# Designing an antibody Fv against a DUF4176 protein

The target is a DUF4176 domain-containing protein from Bacilli.

Target sequence: MLLPVGSVVYLIDGNQKLVIVNRGAIVEQEGQEVYFDYLGGIFPEGLNLEQVYYFNQEDIDEVVFEGYHDEEEERVSRLIEKWKNTEGKNLPKGKTSVE

Starting heavy chain (HC) and light chain (LC), each numbered sequentially: VH: EVQLVESGGGLVQPKGSLKLSCATSGFKFSVHSMHWVRQAPGKDLEWVARIVVVLGLTATYYAASVKDRITISRDDSQSMLYLEMNSLRSEDTAMYYCVREFLYGNVFIMDFWGQGTTLTVSS VL: EIQMTQTTSSLSASLGDRVTISCRASQDISNYLNWYQQQPDGAVKLLIYYAKHLHSGVPSRFSGSGSGTDYSLTITNLEQEDIATYFCQQGLKSPYTFGGGTKLEIK

Every structure and outcome here comes from a computer prediction, not a laboratory measurement.

Variant 1. HC p.Leu55Val + p.Tyr104Arg + p.Asn106Tyr is predicted to bind worse than the starting design. The shorter valine keeps target Leu39 but no longer reaches Asn22 or Ala25. HC Tyr106 shifts to target Thr96 and Val98, giving up contact with Tyr53 and a hydrogen bond to the Tyr54 backbone. A new salt bridge from HC Arg104 to target Glu30 apparently cannot compensate.

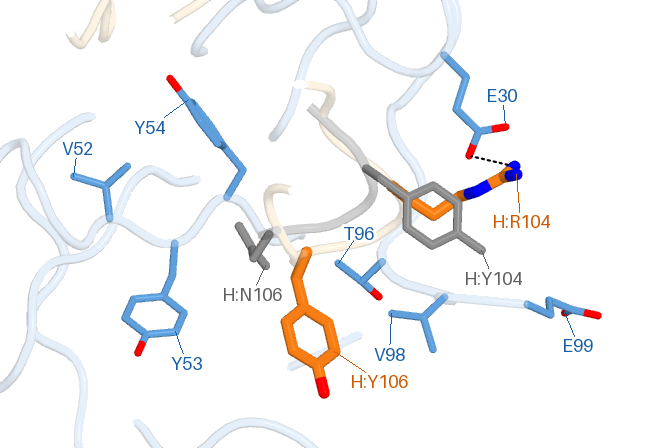
HC p.Tyr104Arg + p.Asn106Tyr near target Glu30, Tyr53, Tyr54, Thr96 and Val98, with old side chains gray, new ones orange and target residues blue. Dashes in these pictures mark polar contacts in a single prediction; the description keeps to bonds found in a majority of the models.

Variant 2. With HC p.Leu55Val + p.Ala59Ser + LC p.Tyr50Glu, computed binding goes down. Valine again loses target Asn22 and Ala25, while serine stays against target Leu49. LC Glu50 drops the tyrosine's contact with target Val98, plausibly because a carboxylate is a poor partner for a nonpolar side chain.

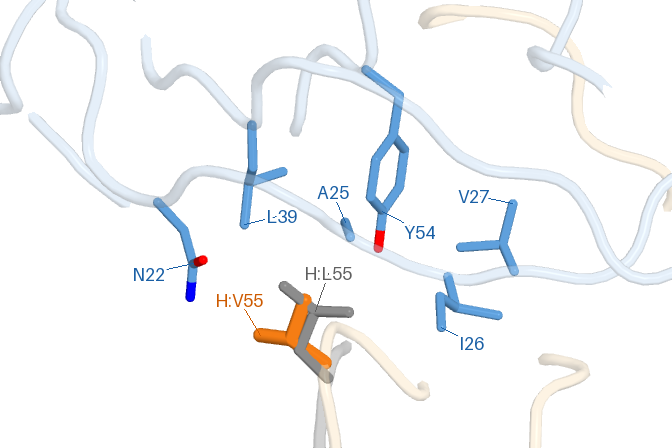
HC p.Leu55Val beside target Asn22, Ala25 and Leu39.

Variant 3. HC p.Val52Arg + p.Tyr104Phe weakens the modelled interaction. Arginine hydrogen-bonds to the backbone of target Leu49 and Glu50, but HC Arg50 loses its own bond there, suggesting an exchange more than a gain. Phenylalanine preserves the tyrosine's packing, while LC His53 parts from target Val98 and Glu99.

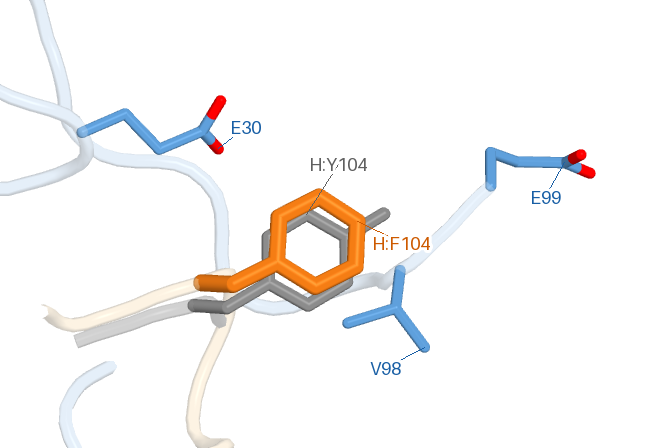
HC p.Tyr104Phe with target Glu30, Val98 and Glu99.

Variant 4. HC p.Phe108His is predicted to improve binding and becomes the running best. This CDR-H3 phenylalanine only grazes target Val52, and histidine makes no lasting contact, so the benefit is probably indirect. The loop may settle differently, since HC Asn106 gains a hydrogen bond to the target Thr96 backbone, although HC Arg50 and LC His53 lose contacts.

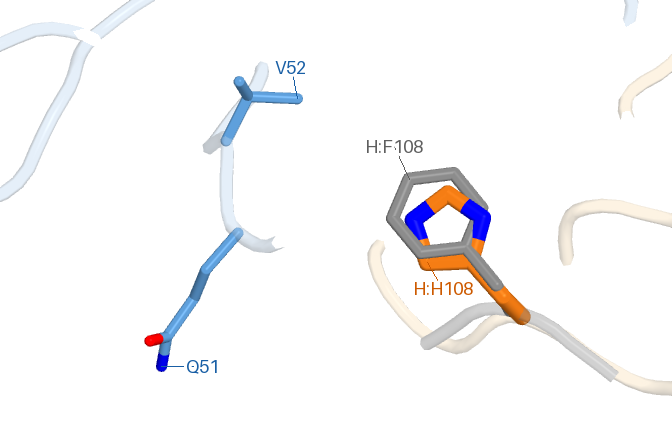
HC p.Phe108His near target Gln51 and Val52.

Variant 5. Adding HC p.Lys28Arg + p.Gly105Arg sends computed binding sharply down. HC Arg28 forms a salt bridge with target Glu33, but HC Arg105 lands near the similarly charged target Lys95. The glycine's backbone bond to target Gln29 disappears, as do neighboring CDR-H3 bonds to target Glu30 and Thr96. Both bulk and repulsion could be disturbing the loop.

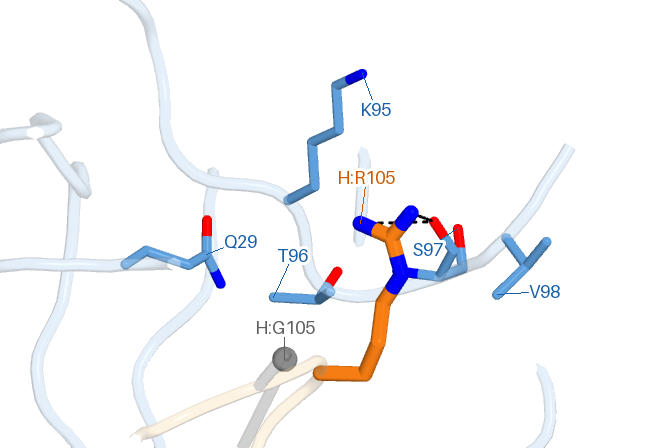
HC p.Gly105Arg among target Gln29, Lys95, Thr96 and Ser97.

Variant 6. HC p.Thr58Trp is predicted to destabilize the complex. Like threonine, the large ring merely brushes target Leu49. Nearby, HC Tyr61 loses its hydrogen bond to the target Glu50 backbone, a possible cause, since the contacts of HC 58 itself explain little.

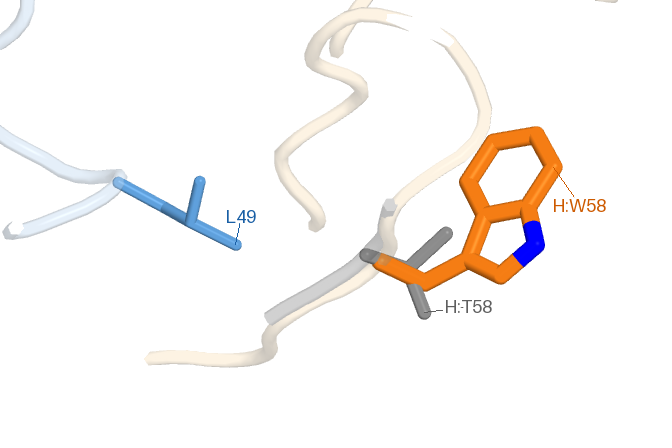
HC p.Thr58Trp next to target Leu49.

Variant 7. The modelled interaction gets weaker with HC p.Arg50Lys + p.Thr58Asn + LC p.Tyr96Leu. Lysine makes a salt bridge with target Glu50, which arginine scarcely reaches, and asparagine stays peripheral. Leucine, however, cannot supply the hydrogen bond from LC Tyr96 to that same glutamate, a loss that may outweigh the new charge pair.

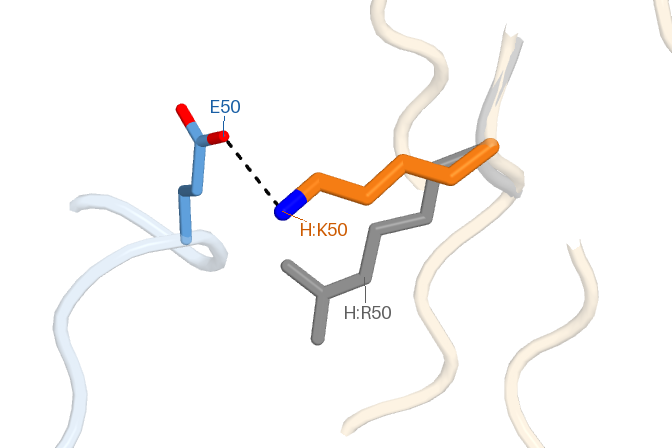
HC p.Arg50Lys with target Glu50.

Variant 8. HC p.Phe102Arg + LC p.His53Phe is predicted to bind better, and both substitutions carry forward. Arginine still lies against target Glu30 and adds a salt bridge to Glu28, a sensible match for this acidic stretch. LC Phe53 rests on target Val98 and Glu99, where histidine had only a glancing contact with the latter. Either could account for the gain, which comes despite HC Asn106 releasing target Tyr53 and Tyr54.

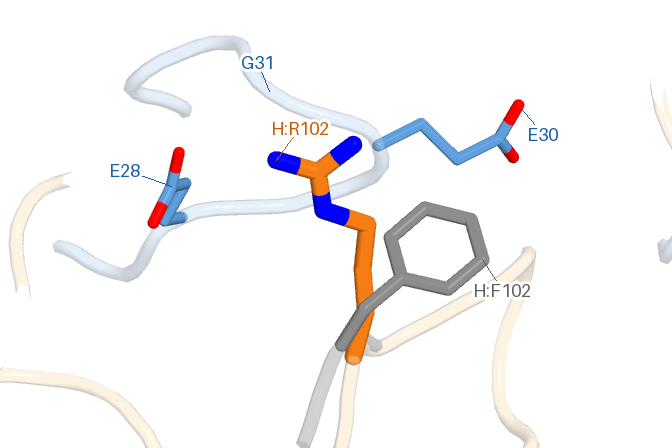
HC p.Phe102Arg beside target Glu28, Glu30 and Gly31.

Variant 9. HC p.Leu55Lys + p.Leu103Ile is predicted to impair binding severely. Lysine adds hydrogen bonds to target Asn22 and the backbone of Arg23 and Gly24. Isoleucine keeps the main-chain bond to target Glu30 but moves from Gln29 to Val27 and Tyr54. These contacts do not explain so large a drop, though partly burying a lysine could be costly.

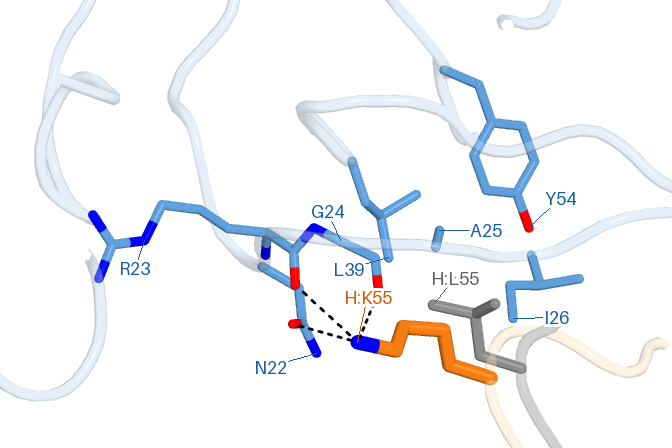
HC p.Leu55Lys near target Asn22, Arg23, Gly24 and Ala25.

Variant 10. Computed binding falls steeply with HC p.Val54Met + p.Asn106Ser. In the running best, the valine sits against target Leu49 and Val52, and the asparagine against target Thr96. The variant cannot be placed reliably on the target, so its contacts and the cause remain unknown.

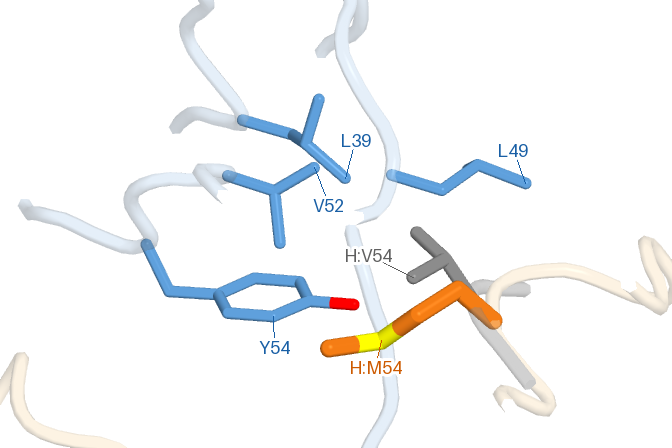
HC p.Val54Met with target Leu39, Leu49, Val52 and Tyr54.

Variant 11. HC p.Val52Gly + p.Leu103Ile is predicted to bind far worse. Glycine removes a side chain that covers target Leu49, and isoleucine puts a branch beside the backbone that bonds to target Glu30. Either might unsettle its loop, but the modelled arrangement is too uncertain to tell.

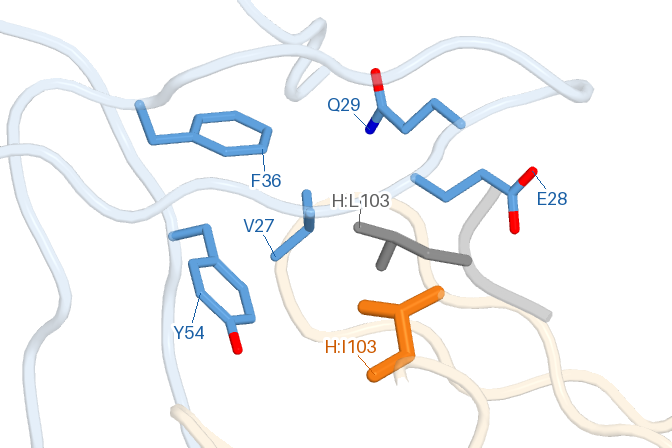
HC p.Leu103Ile near target Val27, Gln29 and Tyr54.

Variant 12. With HC p.Leu55Pro + p.Leu57Gln + p.Tyr104Trp, the modelled interaction gets much weaker. Glutamine and tryptophan retain their predecessors' partners, target Leu49 and Glu30. Proline leaves target Asn22 and Ala25 for Val27 and Tyr54, suggesting that its rigid ring reshapes CDR-H2.

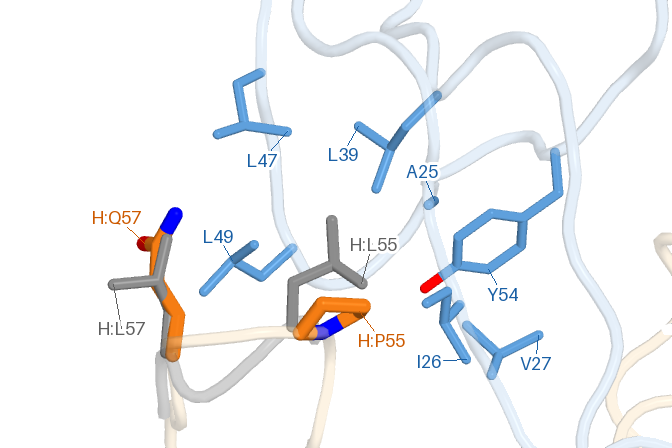
HC p.Leu55Pro + p.Leu57Gln among target Ala25, Val27, Leu49 and Tyr54.

Variant 13. HC p.Leu103Trp + LC p.Tyr49Leu + p.Tyr50Thr is predicted to destabilize the complex greatly. Tryptophan reaches target Val27, Phe36 and Tyr54 and bonds to Gln29, but the main-chain pairing with Glu30 goes. So do the hydrogen bonds from HC His32 to target Glu28 and HC Gly105 to target Gln29, perhaps displaced by the ring. LC Leu49 keeps target Val98, whereas LC Thr50 hardly reaches it.

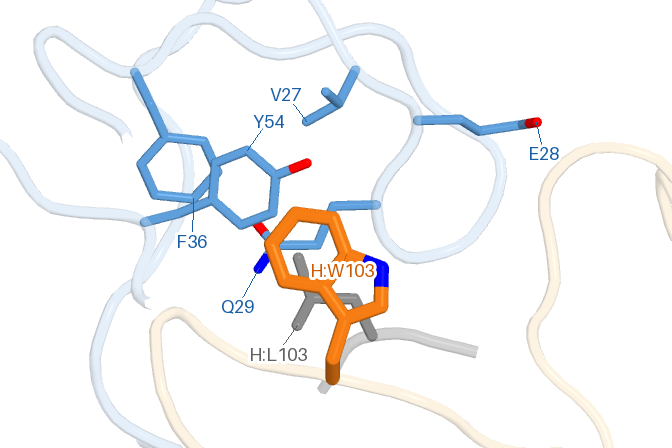
HC p.Leu103Trp beside target Val27, Gln29, Phe36 and Tyr54.

Variant 14. Computed binding goes up with HC p.Arg102Met + LC p.Phe53His + p.His55Tyr, the new running best. Methionine gives up the salt bridge but lies along target Glu28, Glu30 and Gly31, so a positive charge seems unnecessary here. The restored LC His53 keeps target Val98 and Glu99, and LC 55 has no stable target contact before or after. HC Asn106 regains target Tyr53 and Tyr54, while HC Tyr61 loses hydrogen bonds. No single substitution can take the credit.

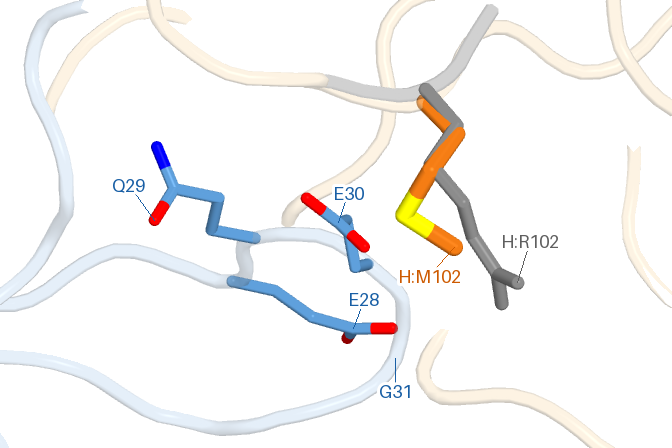
HC p.Arg102Met with target Glu28, Gln29, Glu30 and Gly31.

Variant 15. HC p.Val31Ile + p.Val52Ile leaves computed binding about the same, and neither substitution is kept. HC Ile31 only skims target Glu28, as valine does. HC Ile52 holds target Leu49 and extends to Glu50, so a slightly larger nonpolar residue appears tolerated.

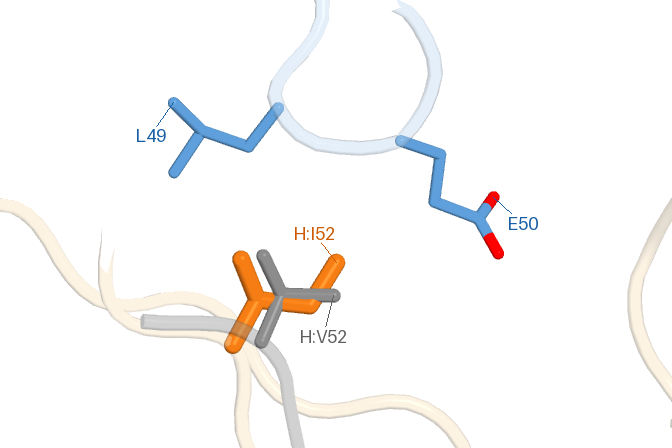
HC p.Val52Ile next to target Leu49 and Glu50.

Variant 16. HC p.Leu55Tyr + p.Thr58Tyr + LC p.Tyr96Phe is predicted to bind much worse. HC Tyr55 trades packing against target Leu39 for a hydrogen bond to the Gly24 backbone, and HC Tyr58 remains at the margin. Lacking a hydroxyl, LC Phe96 loses the bond to target Glu50. Both losses may contribute, along with a broken bond from HC Asn106 to the target Thr96 backbone.

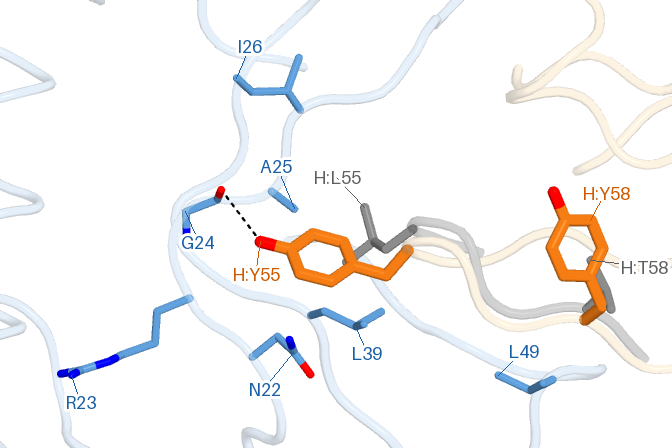
HC p.Leu55Tyr + p.Thr58Tyr near target Asn22, Gly24, Ala25, Leu39 and Leu49.

The best design overall is variant 14, which has a confidently modelled interface and is predicted to bind far better than the start. Its net changes are HC p.Phe102Met + p.Phe108His + LC p.His55Tyr.

Final sequences: VH: EVQLVESGGGLVQPKGSLKLSCATSGFKFSVHSMHWVRQAPGKDLEWVARIVVVLGLTATYYAASVKDRITISRDDSQSMLYLEMNSLRSEDTAMYYCVREMLYGNVHIMDFWGQGTTLTVSS VL: EIQMTQTTSSLSASLGDRVTISCRASQDISNYLNWYQQQPDGAVKLLIYYAKHLYSGVPSRFSGSGSGTDYSLTITNLEQEDIATYFCQQGLKSPYTFGGGTKLEIK

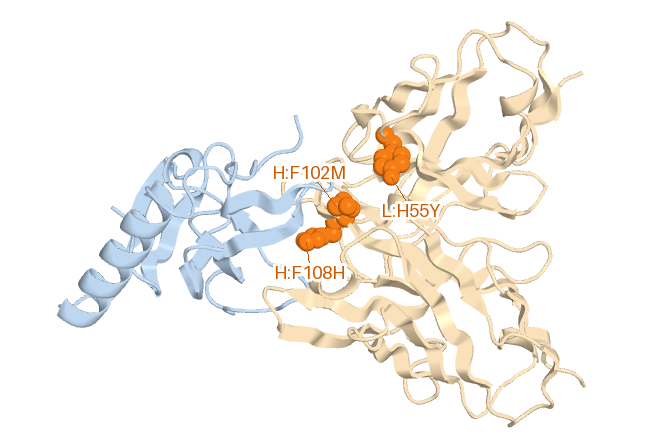
The final complex, with the target pale blue, the binder pale orange and side chains that differ from the start as orange spheres.

The predictions favor aliphatic side chains in CDR-H2. HC Val52, Val54, Leu57 and Ala59 gather around target Leu49, while HC Leu55 spans target Asn22, Ala25 and Leu39. Target Val98 is covered by HC Val107 and the rings of LC Tyr49, Tyr50 and His53. Exposed acids take hydrogen-bond donors: HC His32 for target Glu28, and LC Ser94 and Tyr96 for target Glu50.

In CDR-H3, the models favor a long, flexible side chain at HC 102, tyrosine at HC 104 against target Glu30, and histidine over phenylalanine at HC 108. HC Leu103, Gly105 and Asn106 appear to anchor the loop through hydrogen bonds involving backbone atoms, reaching target Gln29, Glu30, Tyr54 and Thr96.

The predictions argue against tryptophan at HC 58 and against replacing HC Leu55, Leu103, Tyr104, Gly105, Asn106, LC Tyr50 or LC Tyr96, although those replacements occur only alongside others. They also discourage positive charge near target Lys95 and suggest that a new salt bridge often fails to repay the packing and hydrogen bonds lost with it.